# Fitting an antibody to the helices of a DUF2508 protein

A helical surface that mixes leucine and methionine with arginine, aspartate and glutamine poses an awkward chemical problem. A binder has to cover the greasy side chains without stranding their polar neighbours away from water or a hydrogen-bond partner. The target here, a DUF2508 family protein from Bacillota, offered such a site to an antibody Fv.

Target sequence: MQLFDLFSRKQEGQDNEMAQLLRALRQAQKDYDVAASCFREATEADRVDEAIFLMEAARKKYSYYLRKLREYTAQNDQSMCQ

Starting design: VH: QVQLVQSGAEVKKPGASVKVSCKAFGYDFDDDMIHWVRQAPGQGLEWVGWILWLVGLTNYAQKFQGRVTMTRDTSISTAYMELSRLRSDDTAVYYCARQNYSTSRSPGLDYWGQGTMVTVSS VL: DIQMTQSPSSVSASVGDRVTIACRASQSISNYLNWYQQRPGKAPQLLIYAASNLYSGVPSRFSGSGSGTDFTLTINSLQPEDFATYYCQQNRKFRVTFGGGTKLEIK

The two are predicted to dock like this:
């Protein structure tokens, strides 16, 4: 019984994937905030440049995972993803 | 303890709009899908739509598409549902309810607001 | 969208009775089926999630079963506080749907 419950949870991907996408989006938001803080505190040109690149990378990750989230929630109509 | 508190009852005329609020106390919404569900007097539950708190992504029932807008204000932990071009058959109690995705086995709608009565009459 | 059909629409029963309420989905929803209780004048409350899991604080006289398209809610040894309306709801799809409800009345 407990083993079948565990196996069943691994086979059902909807709630697991939602949680993974939300964690990835939250991490991208945190990565942006950290980089933005580094930008505001930087006193050397190389550190400012690094902060700008990290902010852009975080923004692109956010956009990627947001698009994946939109696609995943739209899969209520499975015709889009077959 | 998690608590969802909704705004007070509204009386509106046909053609007007209503905006109902749902404020969270006792936790972060970050992993939540906030659903709006209505119930006309003496009738069953009808899903209106949801908003995904973290990013503001929305999904609406087809019959409300074009008339409903769901938003949230993260600074005050409040979700909103606005319904426009009201008609008498929009008279109902409107509930907010959460669905939480922070575990691998998400409960259904485990916390509900107290409901907001919206009456549309000429 | 997935249609949820509940039966019966109402049932009359006495304290101590065993009551069974049925819910059918128009297509397979695996175990993505939740049950709610709504007492008059109150918001719904979650009873059962994922077809058979009892939500925290819900009495053990409530149980759920089923998978795929056919589901049941069972109330053993009915208590006075159980006279309410019961709804099933699928969340297999993100566009959720509710059953029409089953009103449980005192005989």
């Amino acid at each position: 019984m407990q083993l079948f419950d565990l196996f069943s949870r691994k086979q059902e991907g909807q709630d697991n994937e939602m949680a993974q996408l939300l964690r990835a989006l939250r991490q991208a938001q945190k990565d942006y905030d950290v980089a933005a803080s580094c930008f505001r505190e930087a006193t050397e040109a190389d550190r400012v440049d690094e902060a700008i690149f990290l902010m852009e990378a975080a923004r692109k990750k956010y956009s990627y995972y947001l698009r994946k989230l939109r696609e995943y929630t739209a899969q209520n109509d499975q015709s889009m993803c077959q | 303890q998690v608590q969802l508190v909704q705004s007070g009852a509204e009386v509106k005329k046909p053609g007007a709009s209503v905006k109902v609020s749902c404020k969270a106390f006792g936790y972060d919404f970050d992993d939540d899908m906030i659903h709006w569900v209505r119930q006309a007097p003496g009738q069953g539950l009808e899903w209106v739509g949801w908003i995904l708190w973290l990013v503001g992504l929305t999904n609406y029932a087809q019959k409300f598409q074009g008339r409903v807008t769901m938003t949230r204000d993260t600074s005050i932990s409040t979700a909103y549902m606005e319904l426009s071009r009201l008609r008498s058959d929009d008279t109902a109690v409107y509930y907010c309810a959460r669905q939480n995705y922070s575990t691998s086995r998400s409960p259904g709608l485990d916390y509900w607001g107290q409901g907001t009565m919206v009456t549309v009459s000429s | 969208d997935i249609q949820m059909t509940q039966s019966p629409s109402s049932v009359s029963a006495s304290v101590g009775d065993r009551v069974t309420i049925a819910c059918r989905a128009s297509q397979s929803i695996s175990n993505y089926l939740n049950w709610y209780q709504q007492r008059p004048g109150k918001a719904p409350q979650l009873l059962i999630y994922a077809a058979s899991n009892l939500y925290s604080g819900v009495p053990s006289r409530f149980s759920g079963s089923g998978s795929g398209t056919d589901f049941t809610l069972t109330i053993n040894s009915l208590q006075p506080e159980d006279f309410a309306t019961y709804y099933c709801q699928q969340n297999r799809k993100f566009r959720v749907t509710f059953g029409g409800g089953t009103k449980l009345e005192i005989k």

HC and LC mark the antibody's heavy and light chains, each numbered sequentially rather than by an antibody scheme. All structures and effects on binding came from a prediction model, so they are presumably reasonable guesses, not measurements.

At the start, HC L52, L54, V55 and L57 in CDR-H2 covered a leucine-rich patch on the target, and HC D31 formed a salt bridge with target R26. The light chain lay over target Q14, M18, Y72, T73 and N76.

## Step 1: HC L57->K/HC S104->L

I'd call HC L57->K/HC S104->L a predicted loser for binding the target. HC L57 had rested against target L69 and R70, while HC S104 only grazed target D15 and N16. The variant could not be placed reliably. Putting a positive charge near target R70 may have hurt, although the two substitutions could not be judged separately.

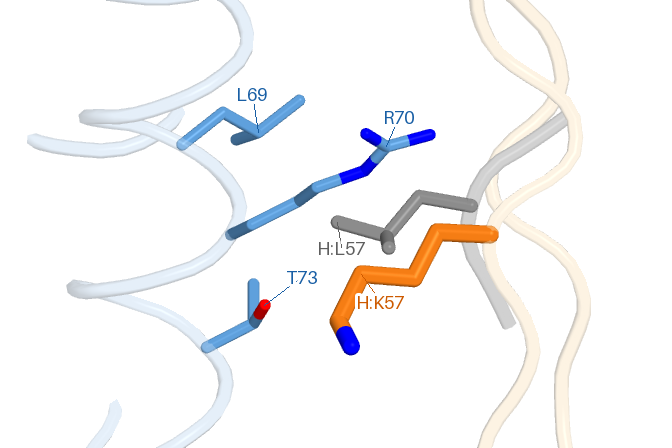
HC L57->K beside target L69, R70 and T73, with the old side chain gray, the new one orange and target residues blue. Each close-up shows one of several predicted models, with close polar atoms joined by dashes; the description keeps to bonds found in a majority of the models.

## Step 2: HC Y101->D/LC N91->H

HC Y101->D/LC N91->H left predicted binding about unchanged. HC Y101 had leaned on target D15 and M18, whereas the aspartate only brushed target M18 and L22. LC N91's backbone hydrogen bond to target Q14 disappeared, and the histidine found no lasting partner. However, the antibody shifted and LC R95 gained a salt bridge with target D77, perhaps offsetting those losses. The starting design was kept.

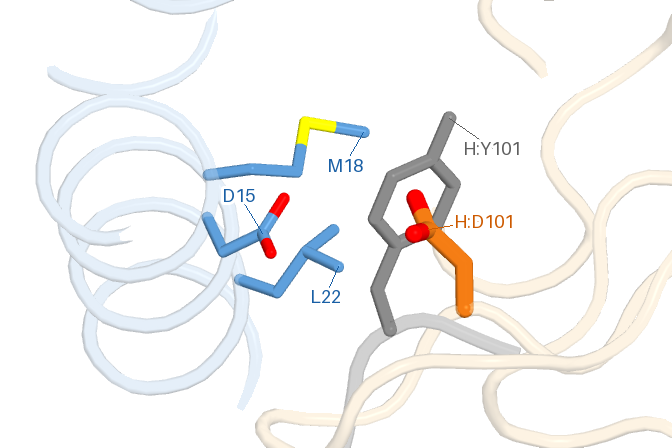
HC Y101->D with target D15, M18 and L22.

## Step 3: HC L52->E/HC L57->Y

The HC L52->E/HC L57->Y variant's affinity was estimated to be far lower than that of the best design so far. HC L52 had nestled among target M18, L22 and L69, with HC L57 against target L69 and R70. No trustworthy arrangement emerged for the variant. Burying a carboxylate among nonpolar side chains is costly, which made the glutamate a plausible culprit, though the bulkier tyrosine could have contributed.

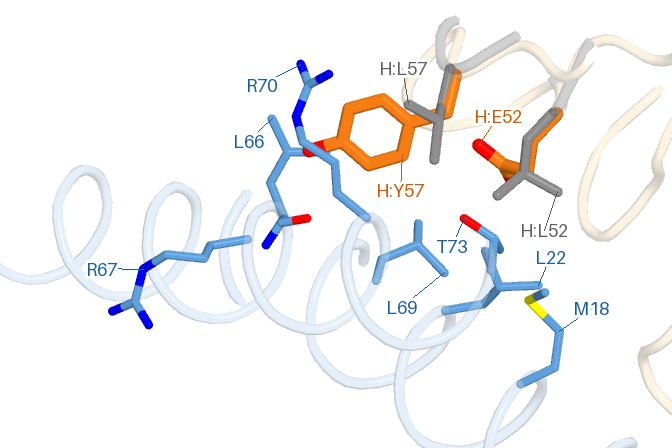
HC L52->E/HC L57->Y laid onto the earlier design's pose, near target M18, L22, L69 and R70.

## Step 4: HC M33->V/LC K93->G

Under HC M33->V/LC K93->G, the modelled interface became weaker. HC M33 had only skimmed target M18, but LC K93 had lain against target N76 and hydrogen-bonded to its backbone. The variant's position was uncertain. Glycine removes the side chain and makes a loop more flexible, and either effect might have unsettled CDR-L3.

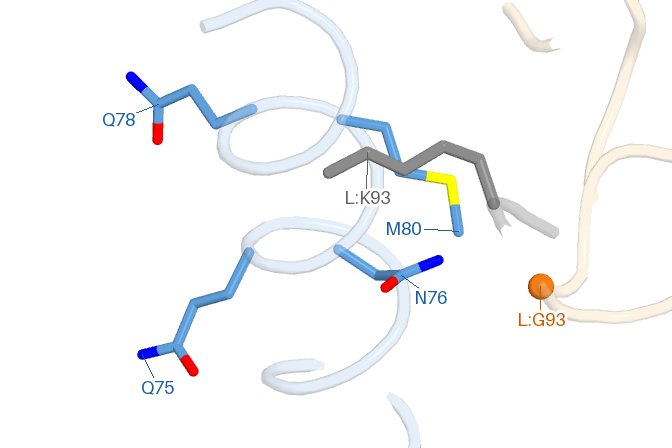
LC K93->G with target Q75, N76, Q78 and M80.

## Step 5: HC L57->R/HC S104->D

The complex bearing HC L57->R/HC S104->D was predicted to be much looser than with the best design so far. The leucine beside target L69 and R70 was replaced again, along with the serine at the edge of target D15 and N16. Each newcomer could have met a like charge, arginine near target R70 and aspartate near target D15. Without a dependable structure, that repulsion remained a guess.

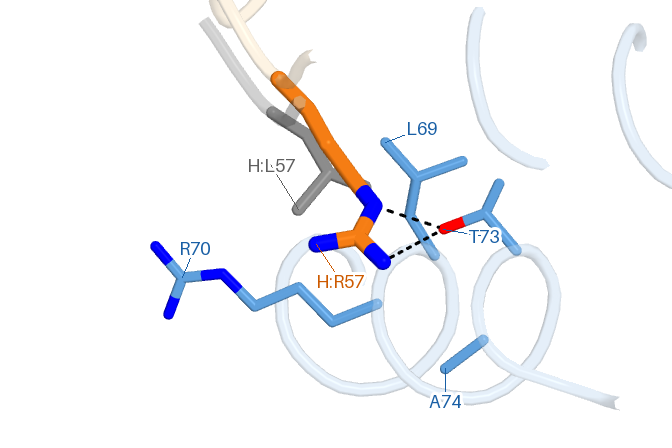
HC L57->R with target L69, R70, T73 and A74.

## Step 6: HC S104->E/LC N31->R

I'd call HC S104->E/LC N31->R neutral for predicted binding, and it was not carried forward. The glutamate grazed target D15 and N16 just as serine had, and LC position 31 made no persistent contact before or after. Tolerance of an acid at HC 104 hinted that the previous step's trouble lay more with HC L57->R.

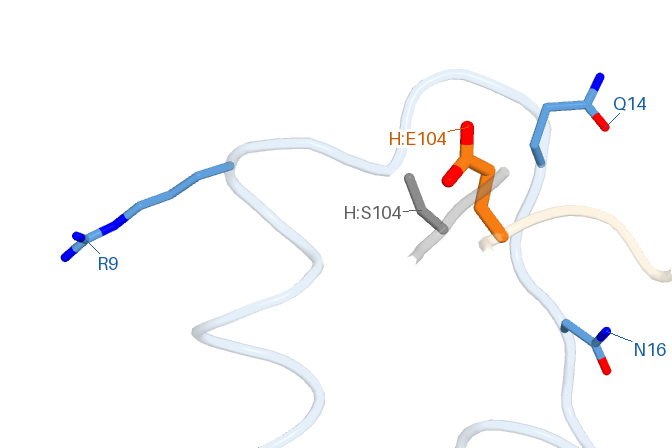
HC S104->E with target R9, Q14 and N16.

## Step 7: HC D31->I/HC V55->M

HC D31->I/HC V55->M greatly weakened computed binding. Isoleucine could not supply HC D31's salt bridge to target R26, and methionine may have been too long for the spot where HC V55 met target L66. The model gave no reliable placement, leaving the blame unresolved.

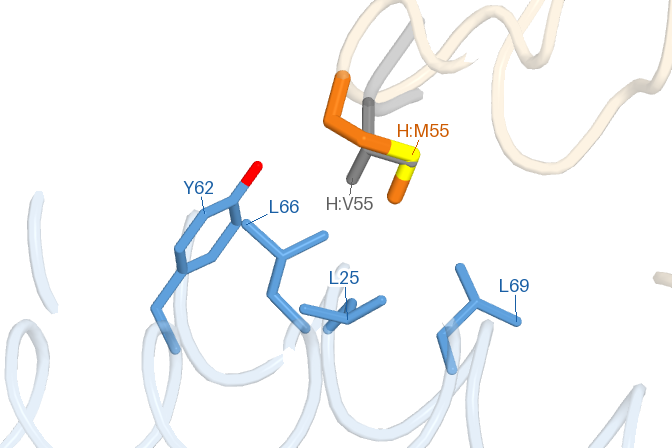
HC V55->M with target L25, Y62, L66 and L69.

## Step 8: HC L52->F/LC K93->Y

The HC L52->F/LC K93->Y variant's estimated affinity fell far below that of the best design so far. Aromatic rings replaced both the leucine among target M18, L22 and L69 and the lysine bonded to target N76. The new contacts could not be established. Together with step 3, this suggested that HC 52 needed leucine's shape as well as its hydrophobicity, though neither step changed it alone.

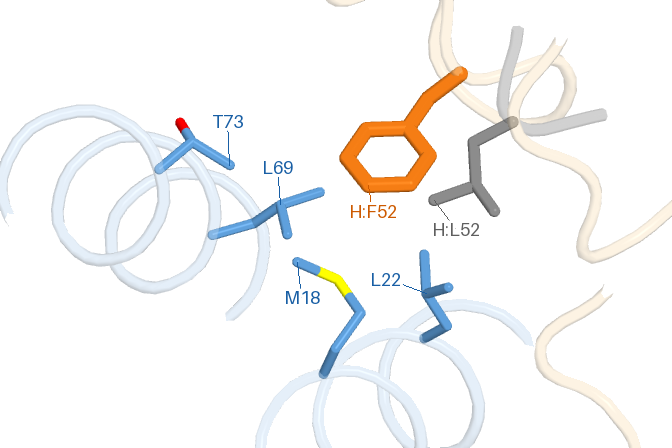
HC L52->F with target M18, L22, L69 and T73.

## Step 9: HC D31->Y/HC R105->K

Under HC D31->Y/HC R105->K, the interface was predicted to become stronger. HC 31 gave up its salt bridge, and the tyrosine settled against target L22, R23 and R26. Neighbouring HC D30 took over the bridge to target R26, while HC L54 reached target Q29. HC 105 had no stable contact as either residue.

A tyrosine ring can cover both leucine and the long stems of arginines, so the design plausibly gained packing while keeping a charge pair. Both substitutions were carried forward.

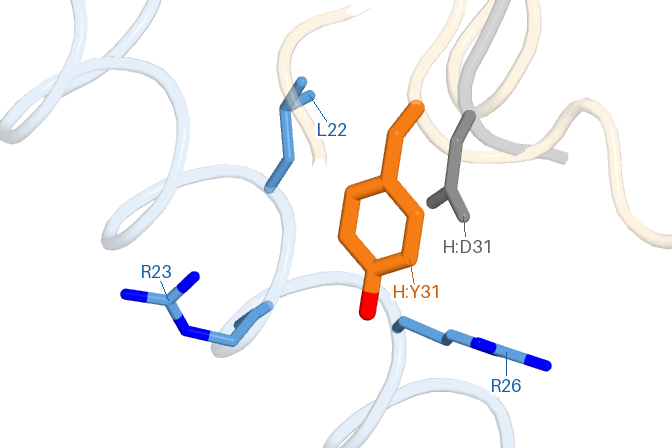
HC D31->Y with target L22, R23 and R26.

## Step 10: LC R92->K/LC R95->V

The complex bearing LC R92->K/LC R95->V was expected to be tighter than with the best design so far. In that design, LC R92 had hydrogen-bonded to target Q14 and, through its backbone, to target N76. The lysine instead made a backbone-to-backbone bond with target Q78. LC R95 had held target D77 through packing and a backbone hydrogen bond, whereas valine just skimmed target N76.

Elsewhere, HC L52 regained contact with target M18, HC Y31 slipped off target R23 and R26, and HC N59 lost a hydrogen bond to target D77. These exchanges did not clearly explain the gain. The pair was kept.

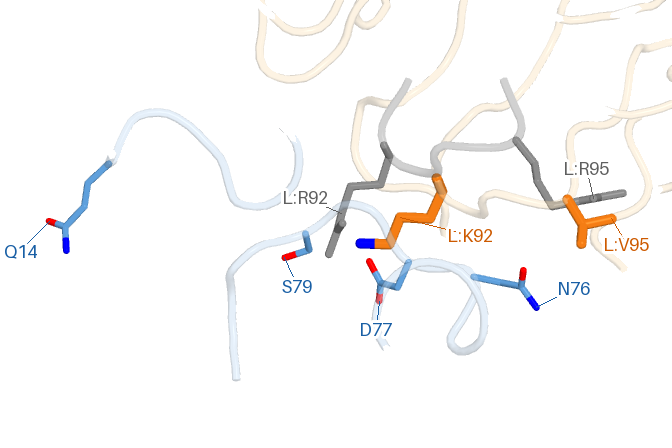
LC R92->K/LC R95->V with target Q14, N76, D77 and S79.

## Step 11: LC K93->N/LC V96->T

I'd call LC K93->N/LC V96->T a predicted winner for binding. LC K93 had rested on target N76, but the asparagine's backbone bonded to target Q14. LC 96 had no regular partner either way. The antibody repositioned, returning HC Y31 to target R23 and R26 and bringing HC Y101 against target A19. The benefit may therefore have come from reseating the whole Fv. This became the best design so far.

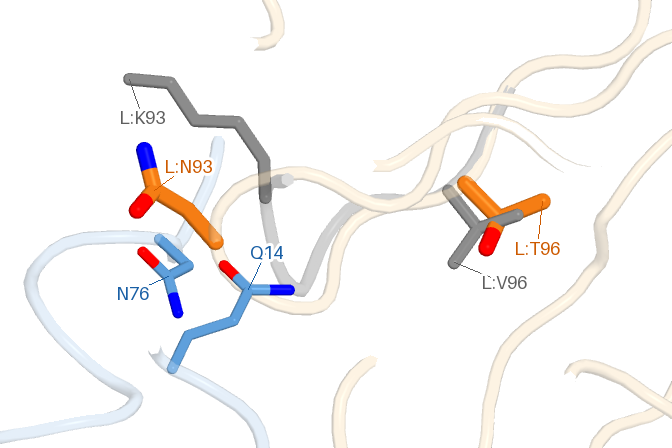
LC K93->N/LC V96->T near target Q14 and N76, with the old binder laid onto the new pose.

## Step 12: HC S104->W/LC N93->F

HC S104->W/LC N93->F sharply weakened predicted binding. By now HC S104 lay against target N16 and shared a backbone-to-backbone hydrogen bond with it. Tryptophan went to target K10 and Q11 instead, and the phenylalanine traded the bond to target Q14 for contact with target N76. As the antibody moved, HC Y101 left target A19 and LC Y32 lost its bond to target Q14's backbone. The large rings apparently found new surface at the expense of well-aligned hydrogen bonds.

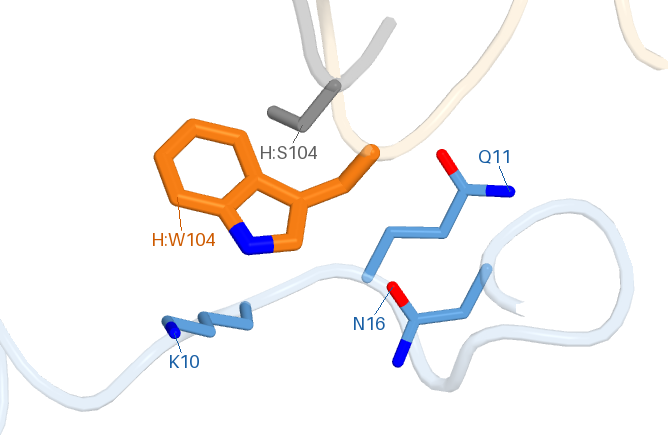
HC S104->W with target K10, Q11 and N16.

## Step 13: LC F94->T/LC V95->R

The LC F94->T/LC V95->R variant's affinity was estimated to be much lower than that of the best design so far. LC F94 had spanned target Q14, M18, Y72 and T73, while threonine scarcely reached target M18. Neither residue at LC 95 engaged the target consistently. The pose changed, separating HC L54 from target Q29 and HC Y101 from target D15, and breaking HC S104's bond to target N16. Losing the ring seemed the likelier cause, although the arginine also undid part of step 10.

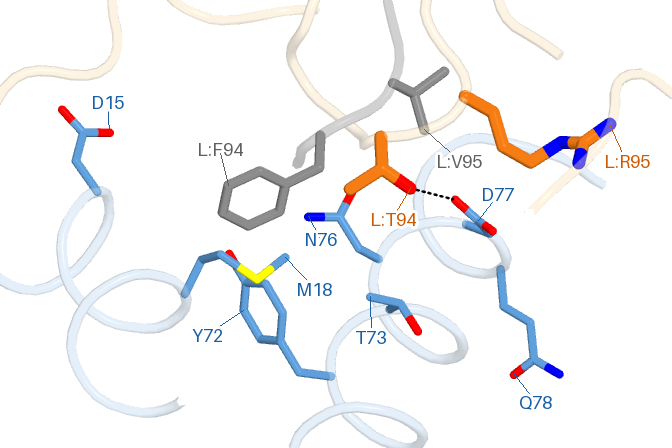
LC F94->T/LC V95->R with target M18, Y72, T73, N76 and D77.

## Step 14: HC L57->E/LC N93->Y

Under HC L57->E/LC N93->Y, the computed interface became far weaker. Glutamate kept leucine's contacts with target L69 and R70, added target L66 and formed a salt bridge with target R70. Tyrosine dropped the bond to target Q14 and stretched along target N76 to S79.

Meanwhile, the antibody shifted. HC L52 lost target L22, HC Y101 lost target D15, and HC S104's bond to target N16 broke. Attractive local contacts seemingly could not pay for a poorer overall fit.

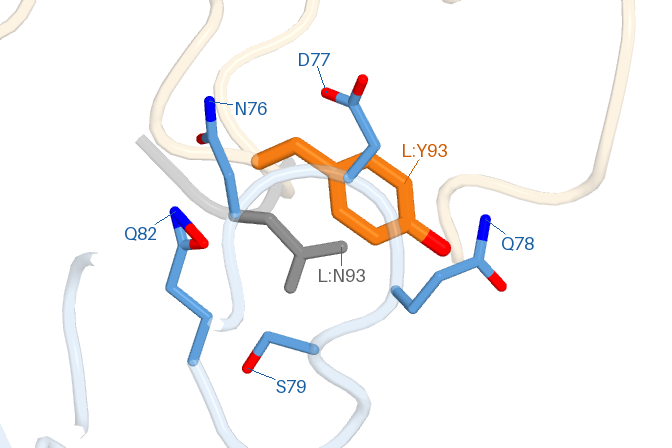
LC N93->Y near target N76, D77, Q78 and S79, with the old binder laid onto the new pose.

## Step 15: HC L54->Y/LC K92->T

The complex bearing HC L54->Y/LC K92->T was predicted to be far looser than with the best design so far. HC L54 had been tucked among target L22, L25, R26 and Q29, while LC K92 by then only brushed target Q14. No convincing binding geometry emerged. Tyrosine may have overfilled the leucine's space, though an effect of the threonine could not be excluded.

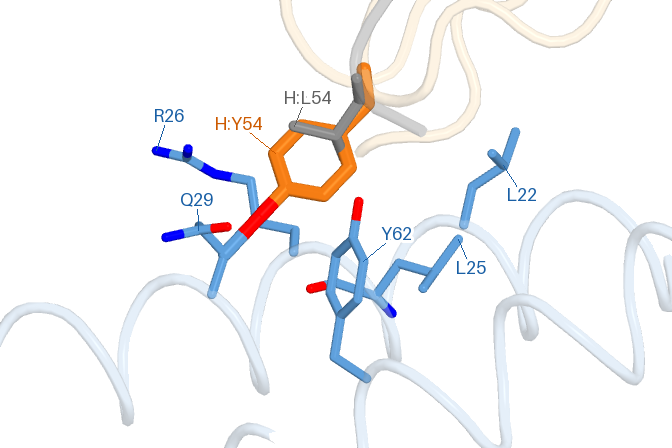
HC L54->Y with target L22, L25, R26, Q29 and Y62.

## HC D31->Y/HC R105->K with LC R92->K/LC K93->N/LC R95->V/LC V96->T

The design from step 11 was the best overall. Its interface was modelled with confidence, and its predicted binding was far better than the starting design's.

Final design: VH: QVQLVQSGAEVKKPGASVKVSCKAFGYDFDYDMIHWVRQAPGQGLEWVGWILWLVGLTNYAQKFQGRVTMTRDTSISTAYMELSRLRSDDTAVYYCARQNYSTSKSPGLDYWGQGTMVTVSS VL: DIQMTQSPSSVSASVGDRVTIACRASQSISNYLNWYQQRPGKAPQLLIYAASNLYSGVPSRFSGSGSGTDFTLTINSLQPEDFATYYCQQNKNFVTTFGGGTKLEIK

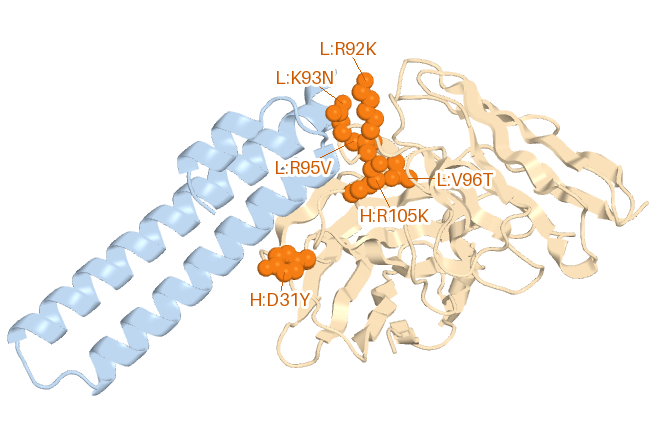
The whole final complex, with the target pale blue, the binder pale orange and side chains that differ from the start as orange spheres.

## What this target wants from a binder

Substitutions always came in pairs, so preferences at single positions are inferences. The predictions favored an aliphatic CDR-H2, with HC L52, L54, V55 and L57 covering target M18, L22, L25, L66 and L69. Aromatic rings surrounded this core: HC Y31 on target L22, R23 and R26, HC W50 on target T73, and LC F94 between target M18 and Y72. HC Y101 covered target D15, M18 and A19, though one variant replaced it without a net penalty.

The favored polar contacts were HC D30's salt bridge to target R26 and hydrogen bonds along target Q14 to N16. These bonds came from LC Y32 and the backbones of the modest polar residues LC N91, LC N93, HC S104 and HC S106.

The predictions argued against charge or extra bulk in the CDR-H2 core, glycine or an aromatic ring at LC 93, and shrinking LC F94. They also disfavored new contacts, even a salt bridge, that came with a shift disrupting the hydrogen bonds along target Q14 to N16.